The target is the UPF0235 protein GX536_01095 from an Actinomycetes bacterium, or possibly one domain of it: MYKGAPAVGVRVSPGAKQSRVQGTIGGKLKVRVAAPPEAGRANAAVLSLMAAQLGLHVSSLDIVAGSSSRDKVIAFRGIDTAGLRMRLAEVVKEAGSSG

The starting binder is an antibody Fv, with each chain numbered sequentially: VH: EVQLVESGGGLVQPGGSLRLSCAASGFDFNGGNIHWVRQAPGKGLEWVARIVIISGQTRYADSVKGRFTISADTSKNTAYLQMNSLRAEDTAVYYCSRFLLGPGSGFDVWGQGTLVTVSS VL: DIQMTQSPSSLSASVGDRVTITCRASQDIINFLAWYQQKPGKAPKLLIYSASNLESGVPSRFSGSRSGTDFTLTISSLQPEDFATYYCQQVLLLPATFGQGTKVEIK

Structure prediction before any mutation:
Amino acid sequence: MYKGAPAVGVRVSPGAKQSRVQGTIGGKLKVRVAAPPEAGRANAAVLSLMAAQLGLHVSSLDIVAGSSSRDKVIAFRGIDTAGLRMRLAEVVKEAGSSG
Amino acid sequence: EVQLVESGGGLVQPGGSLRLSCAASGFDFNGGNIHWVRQAPGKGLEWVARIVIISGQTRYADSVKGRFTISADTSKNTAYLQMNSLRAEDTAVYYCSRFLLGPGSGFDVWGQGTLVTVSS
Amino acid sequence: DIQMTQSPSSLSASVGDRVTITCRASQDIINFLAWYQQKPGKAPKLLIYSASNLESGVPSRFSGSRSGTDFTLTISSLQPEDFATYYCQQVLLLPATFGQGTKVEIK
């Protein structure tokens, strides 16, 4: 939780052909983004990916830690903890069965 | 201002194919997701498919999995539903819609619908 | 998949009546429930989101509530323009399933 909003740790791989949730690693969400490794661009891409996957406005998401690191923490204002957890479980399942 | 417009419906024989279009305007198409929902004549609403535009990830209702394919063309701000191996039970008005959580959440924008009739 | 059981399937009521429509989810969906109004020949219109919040422009005679997995749409004083079919929909997980609908007819 970050200031009353649920938060998720995310490991980001920049420079991919297409942004996508890949699964989990070490209790974090593993994602790749179609953006150069520059922190500002990768950050925007990861926020856009997560907002689209969860059906949220991108303005409801913030990177609250790790803005210049591949390991980031994202807070989600538009959804409570139980809802976020259930939605992310579906997103991870989709990543495991993508193809 | 925010608008979705479906097209491509028509009469088709069982086993045939049809491609529906959903043209979007007035919002960030690339950062969103598009759903198809159908309604058989005189019946209720049935969710059909979703695509997340950024990632290309898709989900399908069991009733259409393997026969329908949802896709998108970001250069045209348009989503598509390719319907193959059509059956009489696929007869419906097909709507496209978008989904957002938060204020004004849910399926808040719908197109006018396009009718698909599957009949011998 | 989450099943939504909506009741009644139809009802008749007079202008001014209080109308209650219920919807039950087959598993916990928290408050991820929407209500729609649909008039003949038109796309559904969102009325209530997050179980109890009115969408912008929706008259205050509409309200939604939740008790566990039971959800209620109430029209406090039915108006002639409320003749329509109403649907609930869970929006927590895919497939985002609808109830079978409730047709409200004015006596």

The site spans two helical stretches of the target, around Ala52 and Arg87, together with Arg20 on a strand and neighbouring loops. All structures and binding outcomes here are computed, not measured. Each mutant is compared with its parent, the best design so far.

Problem: What does arginine in place of light-chain Leu93 do?

Solution: Predicted binding is essentially unchanged, so the parent stays. Leucine rests against the target's Glu90. Arginine keeps that contact and adds a salt bridge, whose benefit may be offset by the cost of drawing both charges away from water.

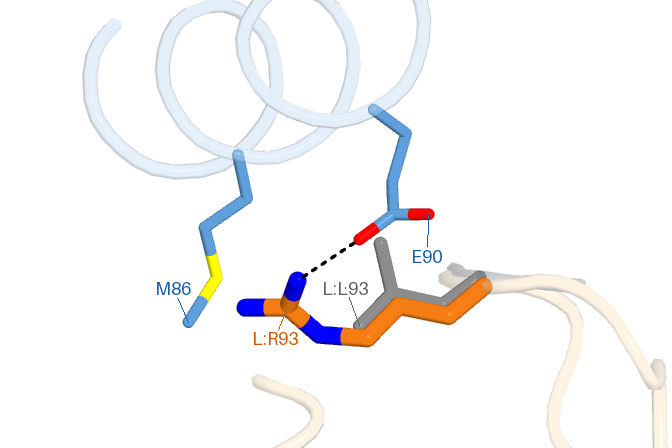
Arginine in place of light-chain Leu93, near Met86 and Glu90, with the old side chain gray, the new one orange and target residues blue. The close-ups each come from a single predicted structure, whose polar contacts are dashed; the description keeps to bonds found in a majority of the models.

Problem: How does a mutant fare with histidine in place of heavy-chain Gly31, serine in place of heavy-chain Gly32 and leucine in place of light-chain Ile30?

Solution: The set is predicted to be harmless but no improvement, and is not kept. Both glycines only graze the target's Ala52. Histidine now hydrogen-bonds to the target's Ser48, serine finds no lasting partner, and leucine covers the target's Ala82 and Met86 as isoleucine did.

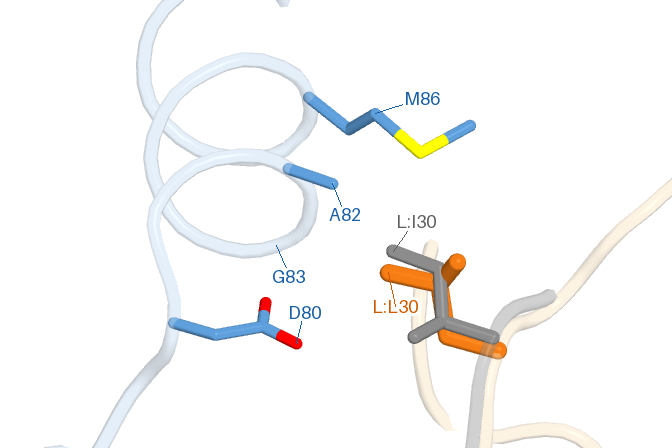
Leucine in place of light-chain Ile30, beside the target's Ala82 and Met86.

Problem: What follows from threonine in place of heavy-chain Ile54?

Solution: The modelled interaction gets weaker, and isoleucine stays. It lies against the target's Ser48, Leu49 and Ala52, whereas threonine merely brushes Gln18, Ser19 and Ala52. A smaller, more polar side chain probably covers this largely nonpolar helix surface poorly.

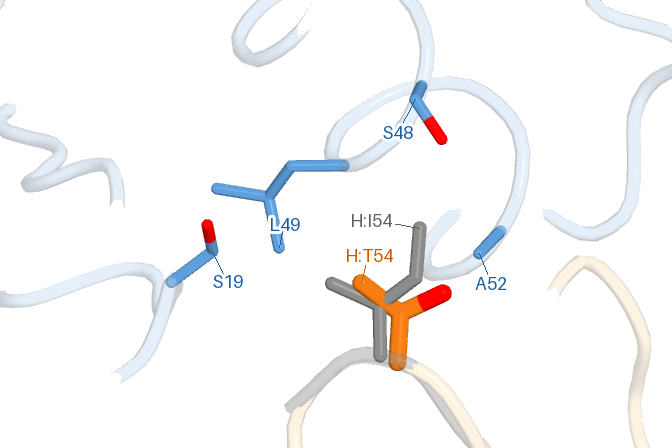
Threonine in place of heavy-chain Ile54, with the target's Ser48, Leu49 and Ala52.

Problem: And alanine in place of heavy-chain Ser55?

Solution: Predicted binding holds level, and the parent remains. Serine's hydrogen bond to the target's Gln53 disappears, but the backbone bonds to Gln18 and Arg20 survive. Heavy-chain Gln57 also trades contact with the target's Arg20 for a hydrogen bond to Glu94. The serine hydroxyl appears dispensable.

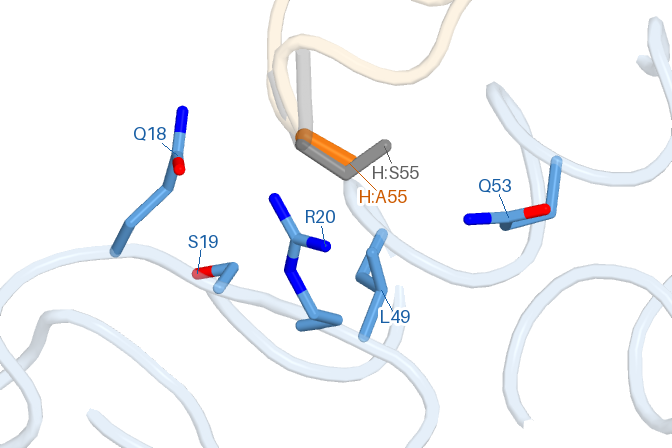
Alanine in place of heavy-chain Ser55, among the target's Gln18, Arg20 and Gln53.

Problem: What if the heavy chain takes aspartate in place of Gly31, arginine in place of Asn33 and isoleucine in place of Leu101?

Solution: The combination is predicted to be harmful and is dropped. Aspartate, like glycine, hardly reaches the target. Arginine loses asparagine's hydrogen bond to the backbone of the target's Ala52 and brings positive charge near the target's Arg87. Leucine bonded backbone to backbone with the target's Gly55 and nestled against Leu56, Ile79 and Arg87, but isoleucine only skims His57. Repulsion and lost packing could both contribute.

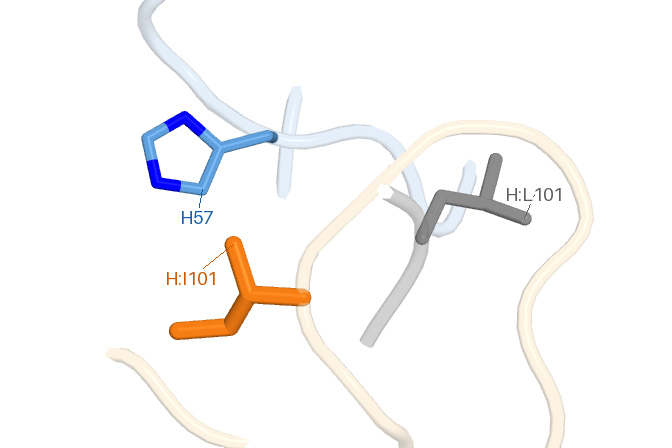
Isoleucine in place of heavy-chain Leu101, near the target's His57, with the old binder laid onto the new pose.

Problem: What comes of glycine in place of heavy-chain Asn33, leucine in place of heavy-chain Ser55 and lysine in place of light-chain Leu92?

Solution: Predicted binding is greatly reduced, so the parent stands. The original residues hydrogen-bond to the target at Ala52, around Gln18 and at Arg87, respectively. The mutant cannot be placed reliably on the target, so no new contacts are available to explain the loss.

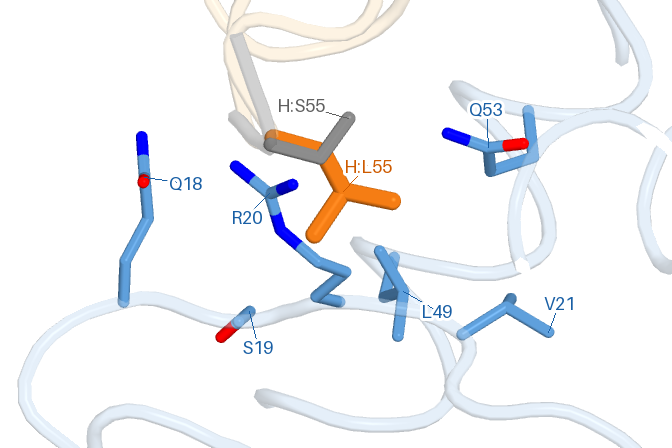
Leucine in place of heavy-chain Ser55, near the target's Gln18, Arg20 and Gln53, with the mutant laid onto the parent's pose.

Problem: What about leucine in place of heavy-chain Ser55, tyrosine in place of heavy-chain Phe99 and isoleucine in place of light-chain Leu93?

Solution: The modelled interaction gets much weaker, and these changes are discarded. In the parent, Phe99 meets the target's Gly55 and Arg87, and Leu93 meets Glu90. Again no trustworthy pose emerges. Both this mutant and the previous one carry leucine at heavy-chain 55, which may be too large where serine and alanine fit, though it is never tested alone.

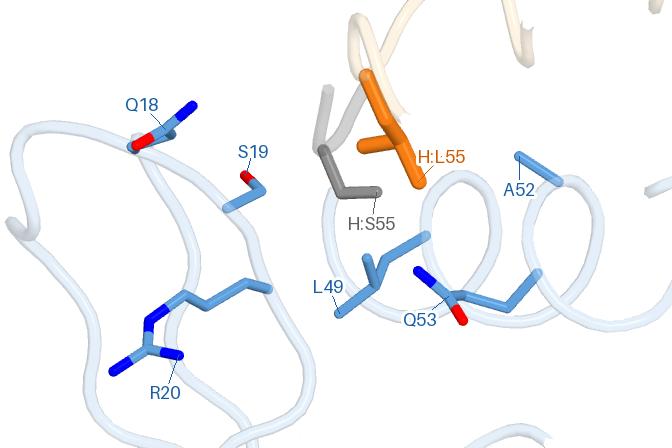
Leucine in place of heavy-chain Ser55, with the target's Gln18, Arg20, Leu49 and Gln53.

Problem: How does asparagine in place of heavy-chain Gly56 affect the complex?

Solution: Predicted binding is about the same, and glycine stays. Either residue makes only glancing contact with the target's Gln18. Neighbouring heavy-chain Ser55 loses its backbone bond to Gln18, apparently at little cost.

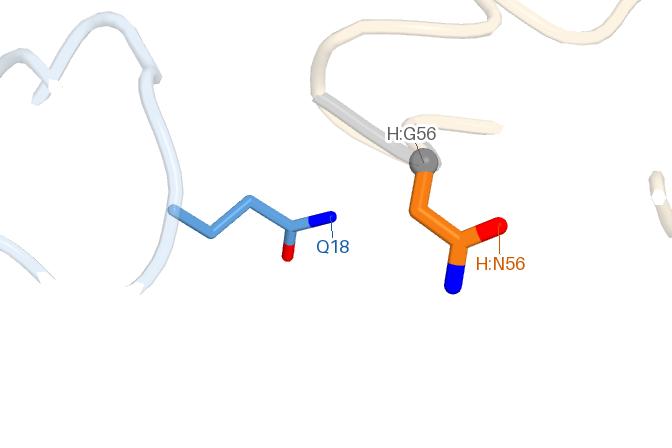
Asparagine in place of heavy-chain Gly56, beside the target's Gln18.

Problem: What is the effect of glutamine in place of heavy-chain Asn33?

Solution: The modelled interaction gets stronger, and this mutant becomes the parent. Asparagine hydrogen-bonds to the backbone of the target's Ala52, while glutamine reaches that of Gln53 too. One extra carbon probably places the amide better at the helix end, where backbone carbonyls often lack partners.

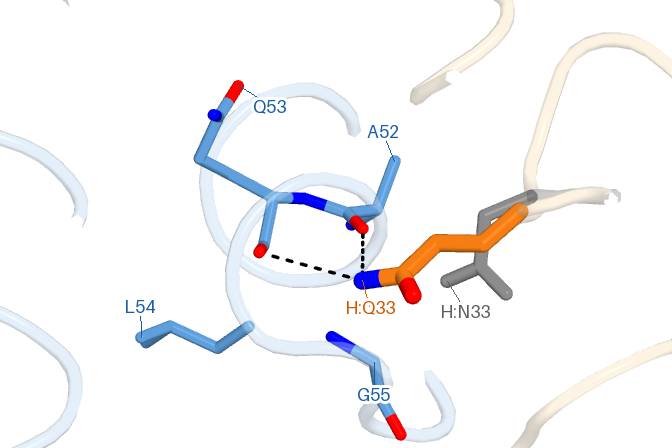
Glutamine in place of heavy-chain Asn33, with the target's Ala52 and Gln53.

Problem: What happens with phenylalanine in place of light-chain Leu92?

Solution: Predicted binding is reduced, and leucine is retained. Both residues touch the target's Met86, but the backbone hydrogen bond to the target's Arg87 is lost. The large, rigid ring may fit awkwardly against this helix.

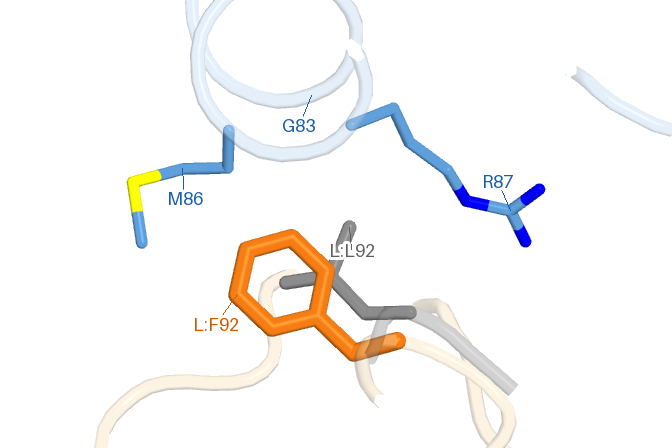
Phenylalanine in place of light-chain Leu92, beside the target's Met86 and Arg87.

Problem: How does tryptophan in place of heavy-chain Leu101 compare?

Solution: The change is predicted to be harmless, with no gain to justify keeping it. Tryptophan preserves the backbone bond to the target's Gly55 and the contact with Leu56. It gives up packing against Gly55 and Arg87 but hydrogen-bonds to the backbone of Gly78, seemingly an even trade.

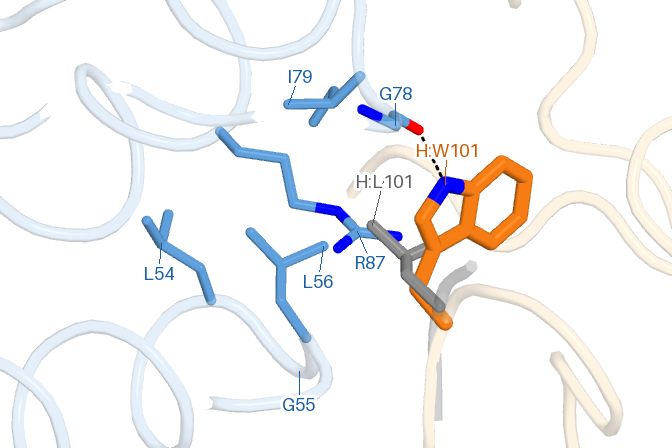
Tryptophan in place of heavy-chain Leu101, among the target's Gly55, Leu56, Gly78 and Arg87.

Problem: What does valine in place of light-chain Leu92 bring?

Solution: Predicted binding is effectively unchanged, and the parent stays. Like phenylalanine, valine contacts the target's Met86 and loses the backbone bond to Arg87, while light-chain Ile30 now reaches Met86 too. That lost bond alone therefore seems not to explain phenylalanine's result, and bulk is the likelier cause.

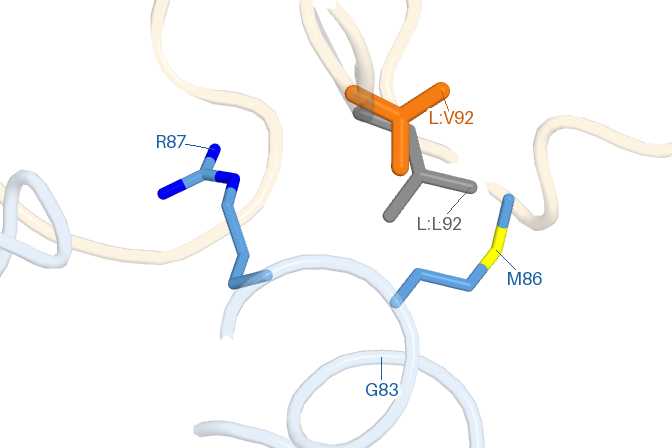
Valine in place of light-chain Leu92, beside the target's Met86 and Arg87.

Problem: What results from isoleucine in place of heavy-chain Gln33?

Solution: The change is predicted to be very harmful, so glutamine remains. Isoleucine leans on the target's Ala52 but cannot replace the hydrogen bonds to the Ala52 and Gln53 backbone. It probably shields those polar groups from water without offering them a partner.

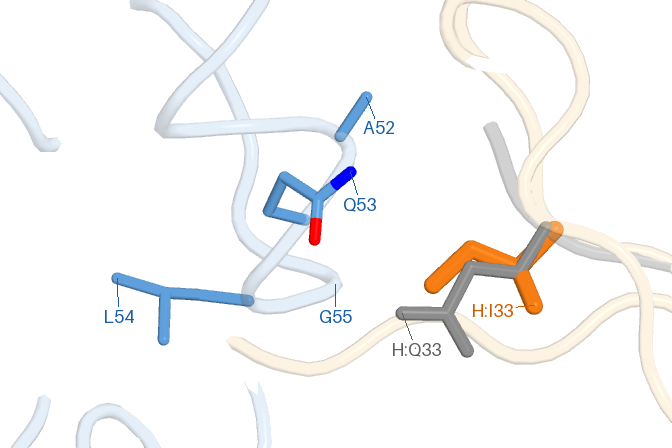
Isoleucine in place of heavy-chain Gln33, with the target's Ala52 and Gln53.

Problem: And leucine in place of heavy-chain Gln57?

Solution: The modelled interaction weakens, and the change is dropped. Glutamine hydrogen-bonds to the target's Gln53, whereas leucine presses against Glu94. A sizeable nonpolar group may be a poor neighbour for that charged side chain.

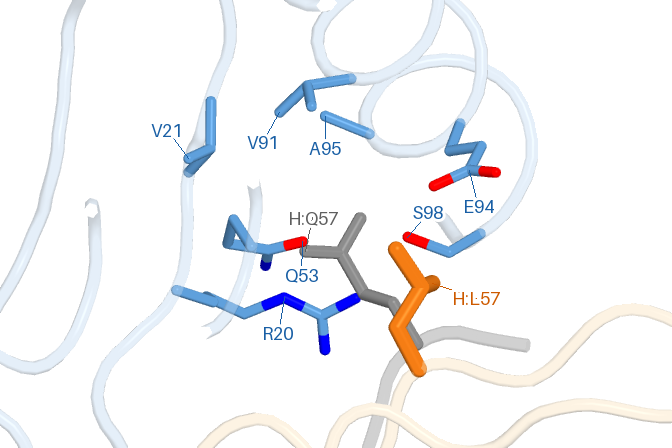
Leucine in place of heavy-chain Gln57, near the target's Arg20, Gln53 and Glu94.

Problem: How do alanine in place of heavy-chain Gln57, glycine in place of heavy-chain Ser105 and leucine in place of light-chain Ile30 fare together?

Solution: Predicted binding is improved, making this the new parent. Alanine gives up the hydrogen bond and scarcely meets the target's Gln53 or Glu94. Position 105 has no stable target contact before or after, and leucine touches the target's Ala82 as isoleucine did.

Elsewhere, heavy-chain Leu101 gains a backbone bond to the target's His57, while heavy-chain Gln33 loses its bond to Gln53 and heavy-chain Phe99 leaves Arg87. These contacts do not clearly explain the gain, and no single change can claim it.

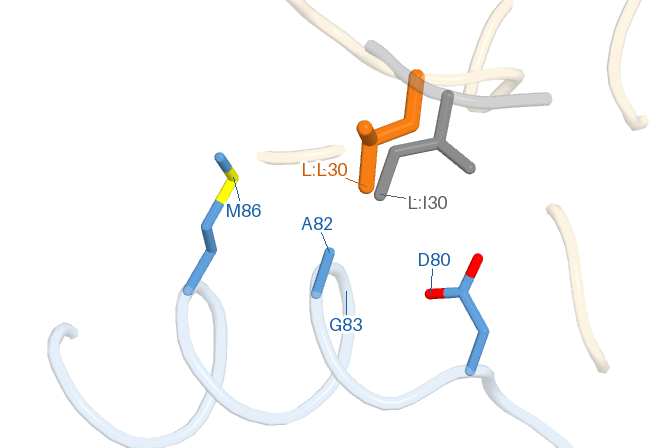
Leucine in place of light-chain Ile30, with the target's Asp80, Ala82 and Met86.

Problem: What if the heavy chain carries lysine in place of Gly56, threonine in place of Arg59 and asparagine in place of Leu100?

Solution: Together they are predicted to be harmful, and the parent is kept. Positions 56 and 100 remain on the fringes of the target's Gln18 and Gly55. Arginine's salt bridges to the target's Glu90 and Glu94 give way to threonine's hydrogen bond to Glu94, although light-chain Leu94 newly engages Glu90. Losing the charge pairing is a plausible cause, but is not isolated here.

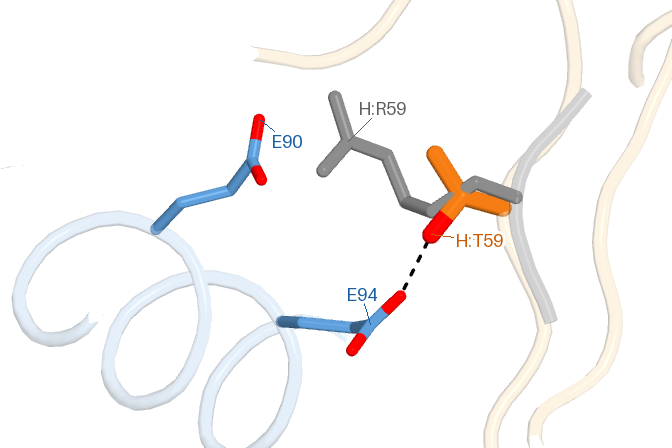
Threonine in place of heavy-chain Arg59, facing the target's Glu90 and Glu94.

The best design overall carries heavy-chain Gln33, Ala57 and Gly105 and light-chain Leu30. Its interface is confidently modelled, and its predicted binding is greatly improved over the start: VH: EVQLVESGGGLVQPGGSLRLSCAASGFDFNGGQIHWVRQAPGKGLEWVARIVIISGATRYADSVKGRFTISADTSKNTAYLQMNSLRAEDTAVYYCSRFLLGPGGGFDVWGQGTLVTVSS VL: DIQMTQSPSSLSASVGDRVTITCRASQDILNFLAWYQQKPGKAPKLLIYSASNLESGVPSRFSGSRSGTDFTLTISSLQPEDFATYYCQQVLLLPATFGQGTKVEIK

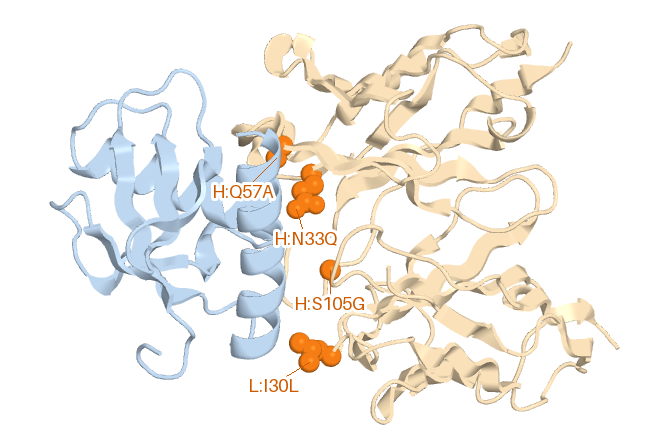
The final complex, with the target pale blue, the binder pale orange and side chains that differ from the start as orange spheres.

Against this target, the predictions favor a hydrogen-bonding amide at heavy-chain 33, preferably glutamine, facing the target's Ala52 backbone, and hydrophobic isoleucine at heavy-chain 54 over Leu49. Heavy-chain 55 tolerates small serine or alanine, and heavy-chain 101 accepts leucine or tryptophan along the target's Gly55 loop. Heavy-chain Arg50 and Arg59 supply positive charge for the target's Glu94, with Arg59 also reaching Glu90. Light-chain Phe32 covers the target's Ile79, Gly83 and Arg87, while leucine or valine at light-chain 92 suits Met86.

The predictions disfavor isoleucine at heavy-chain 33, threonine at 54, leucine at 57 and phenylalanine at light-chain 92. With less certainty, because they were only tried in combination, they also argue against bulk at heavy-chain 55, positive charge at heavy-chain 33 and removal of heavy-chain Arg59.